Editing an antibody Fv against a DUF721 domain-containing protein

The target is a DUF721 domain-containing protein from Candidatus Kerfeldbacteria.

Target sequence: MTIQKIGNLLEGAIKRAGIQQKLTAAQIIQDFKNIAVETWGRQVLERVKPRYLRGGVLTIQVKDSVYAAELKLKEKKIVKIINSKYNKAAIKSLRFQIR

Starting Fv, numbered sequentially along each chain: VH: QVQLPESGPRLVKPSETLSLTCSVSGESINSSAYFWTWIRQHPGKGLEWIGNIYYNGITDYSPSLKTRLTISIDTSKNQFYLRLNSATAADTAVYYCARIPFFFLKRGSDELLDHVWGQGTTVTVSS VL: DIVMTQSPLSLPVTPGEPASISCRSSQSSDSDYEFEELDWYLQKPGQSPQLLIYLVSNRASGVPDRFSGSGSGTYFTLKISRVEAEDVGVYYCMQELDDTKTFGQGTKVEIK

A model of the two together, with the target as the first chain:
């Protein structure tokens, strides 16, 4: 196996790992949306928008402080529920940005 | 209309397992909007929370009961269950199942999600 | 374990007069949040408990405005501005901390 072939295989593995992280993050965002929609109805997604997962922190944009307060009250439970679908601590915490 | 009838043996011998079923009717138990909860009321005393289960099987247990306690859910039967091992006279109570909303505040609708309780079933632990 | 202590445990009342029930937690919340998980339940004679007040001060659906809740930290109060005959029963406070729910002992409200 040449050095060039090893480099090509490594590049492919890095690309697949990056795609898998994006798919996992997208699924986690959808899991959060499902919890919110089941409780507050579909319209809640106009006021509560999960934006991205970075370093185990799910960042959620929230239109007003009432939603942020209730989500903070249930943060540990939400994290536990979402992580139950993954064999690891996919989320460590939630972070809220109020617009 | 949602109803949560409790069922199971009314008399349990000491050291045996207390087992109850909550049968959910009028909606699916397979919902991320609610916790499915067991609460008991001792004779002449107040309410005691036992534990709850989420539709995906995640549980929270009362610390005082945790070592003897199992709560489980079967979404295909629309039921959840209470199992309390090594029963003693202190476990004599009226047992309620309940549906408790995950969130209290409702912003996408004008209605608060309802707390729903079963009618309660009396279990006596005695020889 | 958290202990929730209610006072009084028995409250005889005359219809039309005010009533007040207190609930004290053995542990205060560490939260900087505006909301605390402190609820009030009413169990009328022969009935299952029903939610009365949630998050300290919010009335549940269908609860008359004569009921109000207040408090923070370790001390909470339920007030009935004018007691009616239908208000008899046992009142419980309940607090959730660290995924554990704890009820107070109950306050029996009855007509004198």
């Amino acid at each position: 196996m040449t050095i060039q072939k090893i480099g090509n295989l490594l590049e492919g593995a890095i690309k697949r790992a990056g795609i898998q992280q994006k798919l996992t993050a997208a699924q986690i965002i959808q899991d959060f949306k499902n919890i919110a929609v089941e409780t507050w109805g579909r319209q809640v997604l106009e006021r509560v928008k999960p934006r991205y997962l970075r370093g185990g922190v799910l960042t959620i944009q929230v239109k007003d402080s009432v939603y942020a307060a209730e989500l903070k009250l249930k943060e540990k439970k939400i994290v536990k529920i979402i992580n139950s679908k993954y064999n690891k601590a996919a989320i460590k915490s939630l972070r809220f940005q109020i617009r | 209309q949602v109803q949560l009838p409790e069922s199971g043996p009314r008399l349990v011998k000491p050291s045996e397992t207390l087992s109850l079923t909550c049968s959910v009717s009028g909606e699916s138990i397979n919902s991320s909007a609610y916790f499915w909860t067991w609460i008991r009321q001792h004779p002449g005393k107040g309410l005691e929370w036992i534990g709850n289960i989420y539709y995906n099987g995640i549980t929270d247990y009362s610390p005082s009961l945790k070592t003897r306690l199992t709560i489980s859910i079967d979404t295909s039967k629309n039921q959840f269950y209470l199992r309390l091992n090594s029963a003693t006279a202190a476990d004599t109570a009226v047992y309620y199942c309940a549906r408790i909303p995950f969130f209290f505040l409702k912003r996408g609708s004008d209605e608060l999600l309802d707390h729903v309780w079963g009618q309660g079933t009396t279990v006596t632990v005695s020889s | 374990d958290i202990v929730m202590t209610q006072s009084p445990l028995s409250l005889p009342v005359t219809p039309g007069e005010p009533a007040s029930i207190s609930c004290r937690s053995s542990q205060s919340s560490d939260s900087d949040y505006e909301f605390e998980e402190l609820d009030w339940y009413l169990q009328k004679p022969g009935q299952s408990p029903q939610l009365l007040i949630y998050l300290v001060s919010n009335r549940a659906s269908g609860v008359p405005d004569r009921f109000s809740g207040s408090g923070s930290g370790t001390y909470f109060t339920l007030k009935i501005s004018r007691v009616e005959a239908e208000d008899v029963g046992v009142y419980y406070c309940m607090q959730e901390l660290d995924d554990t729910k704890t009820f107070g002992q109950g306050t029996k409200v009855e007509i004198k």

Every structure and every verdict on binding here comes from computation, not experiment.

Round 1 combines heavy-chain S31K and A33R with light-chain E37R. Heavy-chain Ser31 hydrogen-bonds to target Glu38, which Ala33 also touches; light-chain Glu37 rests on target Leu73 and forms a salt bridge with Lys74. Predicted binding is about the same, so the starting design remains the template, the best design so far. Heavy-chain Lys31 only grazes target Glu38, while Arg33 bonds to its backbone. Light-chain Arg37 puts a like charge beside target Lys74, but light-chain Asp98 pairs with target Lys76. Gains and losses may cancel.

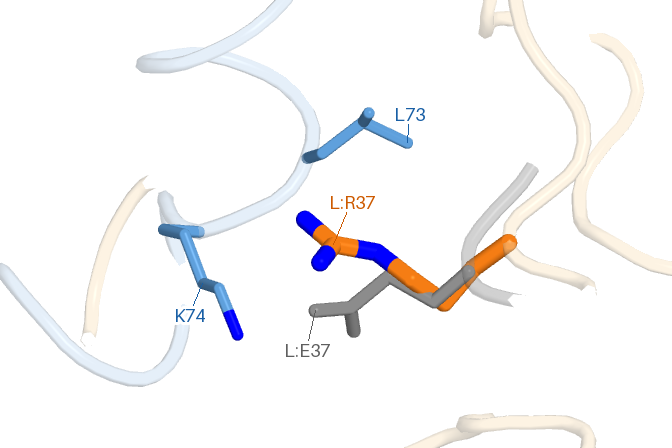
Light-chain E37R beside target Leu73 and Lys74, with the old side chain gray, the new one orange and target residues blue. Throughout, dashed lines are the polar contacts of just the one model drawn; a bond that most other predictions lack is treated as absent in the text.

Round 2 makes heavy-chain S32A, D60E and K106S. Ser32 lies against target Glu38, Asp60 pairs with target Lys77 and Lys80, and Lys106 brushes target Trp40. Computed binding goes up, and this becomes the template. Ala32 adds contact with target Ile35, Glu60 keeps both salt bridges, and the Ser106 backbone bonds to target Glu70. Light-chain Asp99 also reaches target Lys80. A methyl group plausibly suits the nonpolar isoleucine, although no edit can be credited alone.

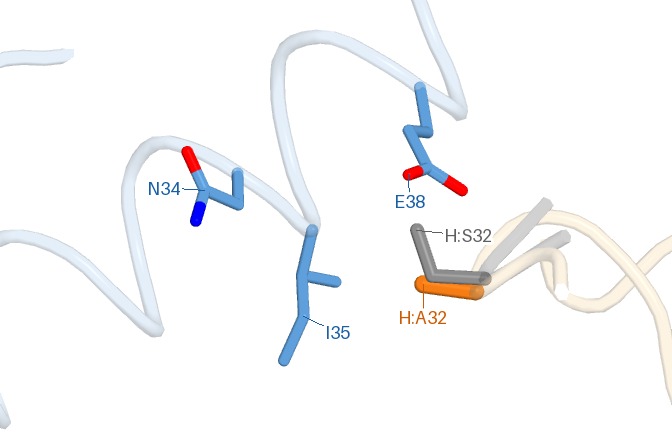
Heavy-chain S32A with target Asn34, Ile35 and Glu38.

Round 3 tries light-chain D32S, where the aspartate has no lasting target contact. The edit is predicted to be harmless but brings no clear gain, and is not kept. Ser32 is equally unengaged, suggesting that this charge matters little to the interface.

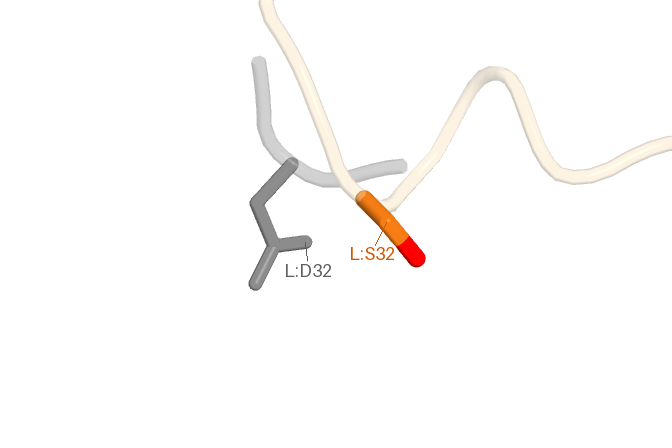
Light-chain D32S, with the old binder overlaid on the new pose and no target residue near enough to draw.

Round 4 pairs heavy-chain E60D with light-chain F35L. Glu60 bridges target Lys77 and Lys80, and Phe35 sits against target Ala69. Predicted affinity holds roughly steady, and the template stays. Asp60 retains both bridges and Leu35 adds target Glu70 and Leu73, while two light-chain acids each lose a salt bridge. Either acid appears workable at heavy-chain position 60.

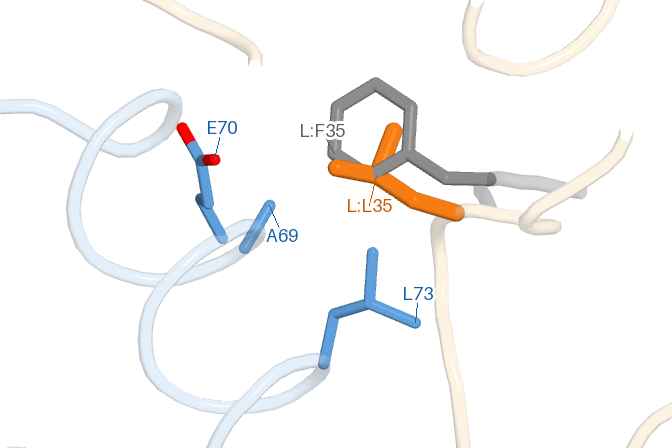
Light-chain F35L with target Ala69, Glu70 and Leu73.

Round 5 introduces heavy-chain F104H and light-chain Y33N. Phe104 touches target Lys74 and bonds through its backbone to target Glu70; Tyr33 contacts target Lys72 and Leu73, bonding to the former's backbone. Predicted binding is much stronger, and both edits enter the template. His104 keeps the backbone bond, Asn33 touches only target Leu73, and heavy-chain Arg107 now engages target Trp40. Smaller, more polar side chains may fit this charged surface better, but their separate contributions are unknown.

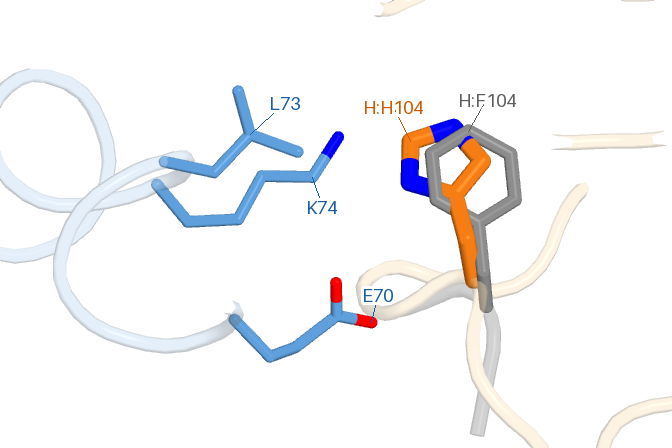
Heavy-chain F104H with target Glu70, Leu73 and Lys74.

Round 6 makes heavy-chain N56S and F102Y. Asn56 hydrogen-bonds to target Ser84, and Phe102 nestles among target Lys74, Lys77, Ile78 and Ile81. The variant underperforms badly in silico and is dropped. Ser56 loses the hydrogen bond, and heavy-chain Arg107 releases target Trp40. Tyr102 bonds to the backbone of target Ile78 but no longer packs against Lys74. The cost could come from shortening the asparagine, from putting a hydroxyl into a largely nonpolar site, or both.

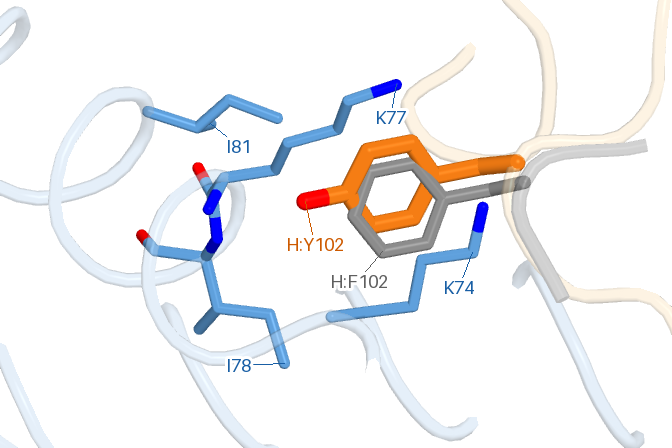
Heavy-chain F102Y among target Lys74, Lys77, Ile78 and Ile81.

Round 7 tests heavy-chain R107S alone. Arg107 lies against target Trp40 and Tyr67 and bonds to the tryptophan's backbone. Predicted affinity increases, and the template takes the edit. Ser107 itself makes only glancing contacts, but the backbone of heavy-chain Gly108 now bonds to target Tyr67, and heavy-chain Phe103 reaches target Ile35. Removing a long side chain probably lets this loop, CDR-H3, settle more favorably.

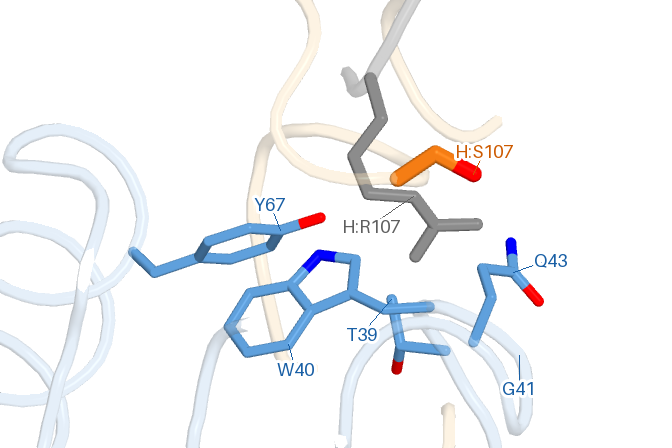
Heavy-chain R107S with target Trp40, Gln43 and Tyr67.

Round 8 combines heavy-chain H104W and S106G. In the current template His104 bonds to target Glu70 through both backbone and side chain, while Ser106 skims target Trp40. Computed binding goes down sharply, so neither edit stays. Trp104 keeps only the backbone bond, Gly106 makes little contact, and heavy-chain Gly108 loses its bond to target Tyr67. A preference for histidine over bulkier rings would also fit round 5, though glycine may additionally loosen the loop.

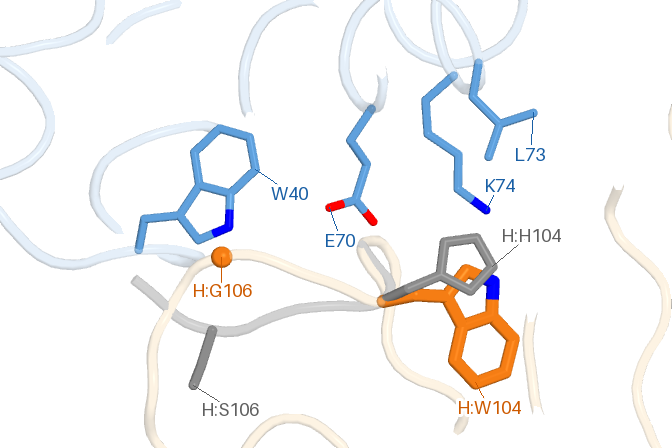
Heavy-chain H104W and S106G with target Trp40, Glu70, Leu73 and Lys74.

Round 9 makes light-chain D32W and E34I, replacing two CDR-L1 acids that lack stable target contacts. The pair is predicted to be very harmful and is discarded. Neither new residue engages the target, and heavy-chain Ser107 actually gains a bond to the backbone of target Trp40. The contacts do not explain the loss.

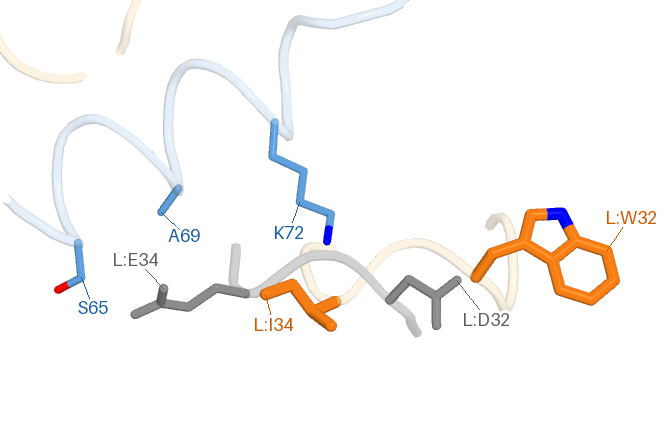
Light-chain D32W and E34I with target Ser65, Ala69 and Lys72.

Round 10 takes heavy-chain A33R by itself, at a CDR-H1 alanine resting on target Glu38. Predicted binding is far weaker, and the template is unchanged. Arg33 contacts target Thr39 instead. Despite gains elsewhere, heavy-chain Ser31 loses its bond to target Glu38 and heavy-chain Phe103 leaves target Ile35. Arginine may disturb this close fit. It was tolerated in round 1, with different companion edits and an earlier template, so its cost seems to depend on context.

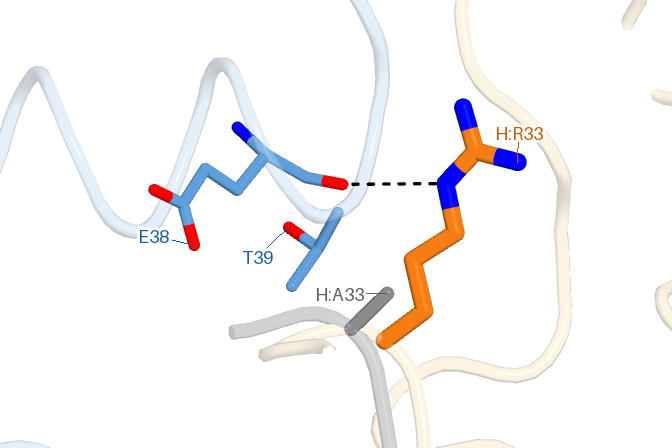
Heavy-chain A33R with target Glu38 and Thr39.

Round 11 joins heavy-chain F103L to light-chain E37T. Phe103 is surrounded by target Ile35, Thr39, Trp40, Glu70, Leu71, Lys74 and Ile78; Glu37 touches target Leu73 and pairs with Lys74. Predicted affinity decreases steeply, and the edits are rejected. Leu103 misses target Ile35, Leu71 and Ile78, while Thr37 cannot form the salt bridge. Since round 1 tolerated losing that bridge, poorer filling of the hydrophobic site is the likelier cause, though it is not isolated.

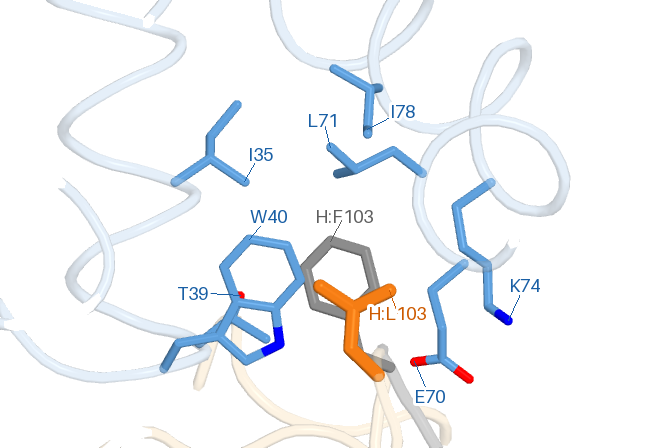
Heavy-chain F103L among target Ile35, Trp40, Leu71, Ile78 and their neighbors.

Round 12 combines heavy-chain S107A with light-chain D32S and F35L. Ser107 grazes target Trp40, Gln43 and Tyr67, Asp32 has no consistent partner, and Phe35 touches target Ala69 and Leu73. This design underperforms the template in silico and is set aside. Ala107 settles against target Trp40, Ser32 brushes target Lys72 and Leu35 adds target Glu70, but heavy-chain Gly108 loses its bond to target Tyr67. Both light-chain edits appeared in neutral rounds, which points tentatively to the alanine.

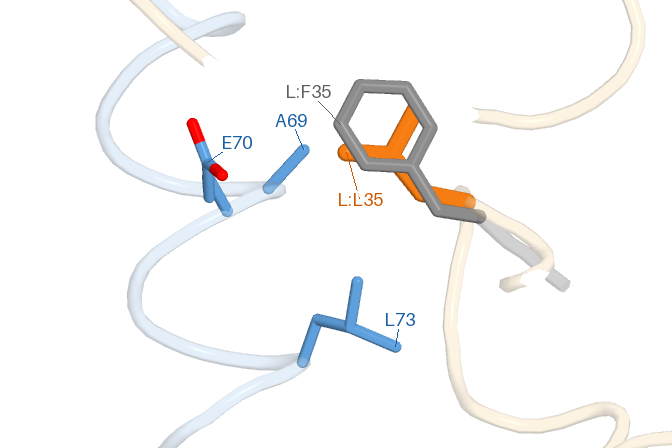
Light-chain F35L beside target Ala69, Glu70 and Leu73.

Round 13 makes light-chain E34K and L38R, at two positions without persistent target contact. The pair is predicted to be helpful and joins the template. Neither new side chain engages the target, yet light-chain Glu36 and Asp98 both gain salt bridges to target Lys76, as some packing against target Ala69 and Leu73 is lost. The effect looks indirect, perhaps a rearrangement that presents these acids to the lysine.

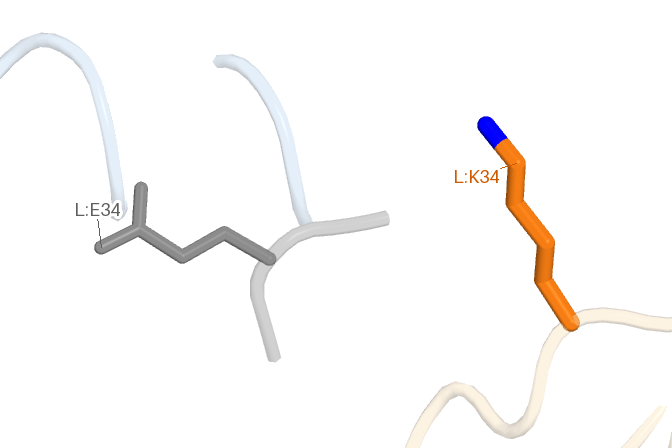
Light-chain E34K, with the old binder overlaid on the new pose and no target residue near enough to draw.

Round 14 tests heavy-chain S109D, where the serine just reaches target Val66. Computed binding goes down a long way, and the serine stays. Asp109 has no stable target contact, while heavy-chain Leu105 now touches the valine. The contacts explain little, although an unpaired charge near a nonpolar patch could be costly.

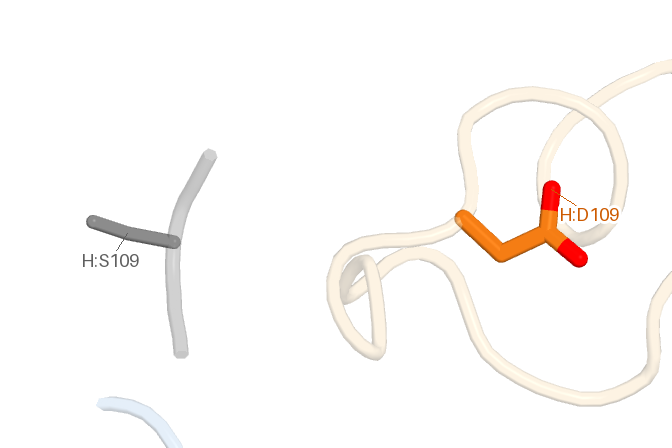
Heavy-chain S109D, with the old binder overlaid on the new pose and no target residue near enough to draw.

Round 15 pairs heavy-chain A32D and F102M. Ala32 touches target Ile35 and Glu38, and Phe102 spans target Lys74, Lys77, Ile78 and Ile81. Predicted affinity decreases greatly, so the template stands. Met102 keeps only its packing against target Lys74, and Asp32 adds target Asn34 while placing a negative charge beside target Glu38. Both lost aromatic packing and charge repulsion are plausible causes.

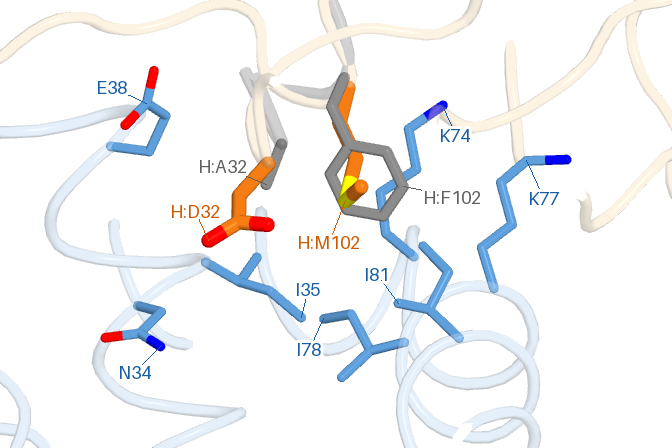
Heavy-chain F102M and A32D with target Ile35, Glu38, Lys74, Ile78, Ile81 and their neighbors.

Round 16 makes heavy-chain S31R and S109L. Ser31 hydrogen-bonds to target Glu38, and Ser109 lightly touches target Val66. Predicted binding is weaker, and neither edit is kept. Arg31 gains a salt bridge to target Glu38 and Leu109 covers target Val66 and Tyr67. However, heavy-chain Ile58 leaves target Ile81, and light-chain Glu36 loses its bridge to target Lys76. The larger side chains may make local contacts at the expense of the overall fit.

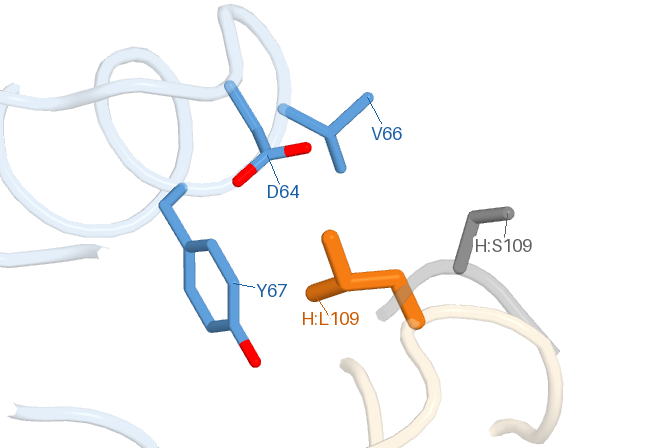
Heavy-chain S109L with target Asp64, Val66 and Tyr67.

The best design is the template from round 13, which far outperforms the start in silico and has a confidently predicted interface. It carries heavy-chain S32A, D60E, F104H, K106S and R107S, and light-chain Y33N, E34K and L38R.

Final sequence: VH: QVQLPESGPRLVKPSETLSLTCSVSGESINSAAYFWTWIRQHPGKGLEWIGNIYYNGITEYSPSLKTRLTISIDTSKNQFYLRLNSATAADTAVYYCARIPFFHLSSGSDELLDHVWGQGTTVTVSS VL: DIVMTQSPLSLPVTPGEPASISCRSSQSSDSDNKFEERDWYLQKPGQSPQLLIYLVSNRASGVPDRFSGSGSGTYFTLKISRVEAEDVGVYYCMQELDDTKTFGQGTKVEIK

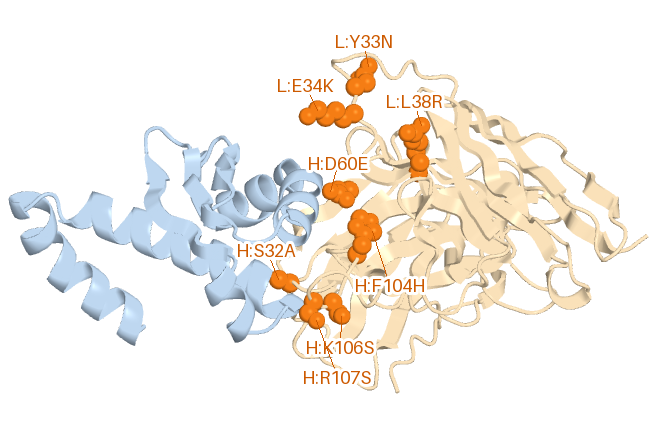
The final complex, with the target pale blue, the binder pale orange and side chains that differ from the start as orange spheres.

Against this helical surface, the predictions favor an aromatic core bordered by acids and small residues. Heavy-chain Phe102 and Phe103 supply the core, covering target Ile35, Trp40, Leu71, Ile78 and Ile81. Heavy-chain Tyr54, Tyr55 and Ile58 extend the packing around target Ile81, and heavy-chain Asn56 bonds to target Ser84. Target Glu70 takes hydrogen bonds from heavy-chain His104 and the Leu105 backbone, in a loop that fares best with serines at 106, 107 and 109. Small, uncharged residues at heavy-chain 31 to 33 suit the patch around target Glu38. Target Lys76, Lys77 and Lys80 call for acids, provided by heavy-chain Glu60 and light-chain Glu36, Glu96 and Asp99.

The predictions disfavor arginine at heavy-chain 107, aspartate at 109 and, in the later template, arginine at 33. With less certainty, because the edits came in pairs, they also argue against replacing either core phenylalanine, placing tryptophan at heavy-chain 104, or making light-chain 32 and 34 large and hydrophobic. A side chain that adds contacts of its own is not favored for that reason alone, since its effect on the rest of the interface can matter as much.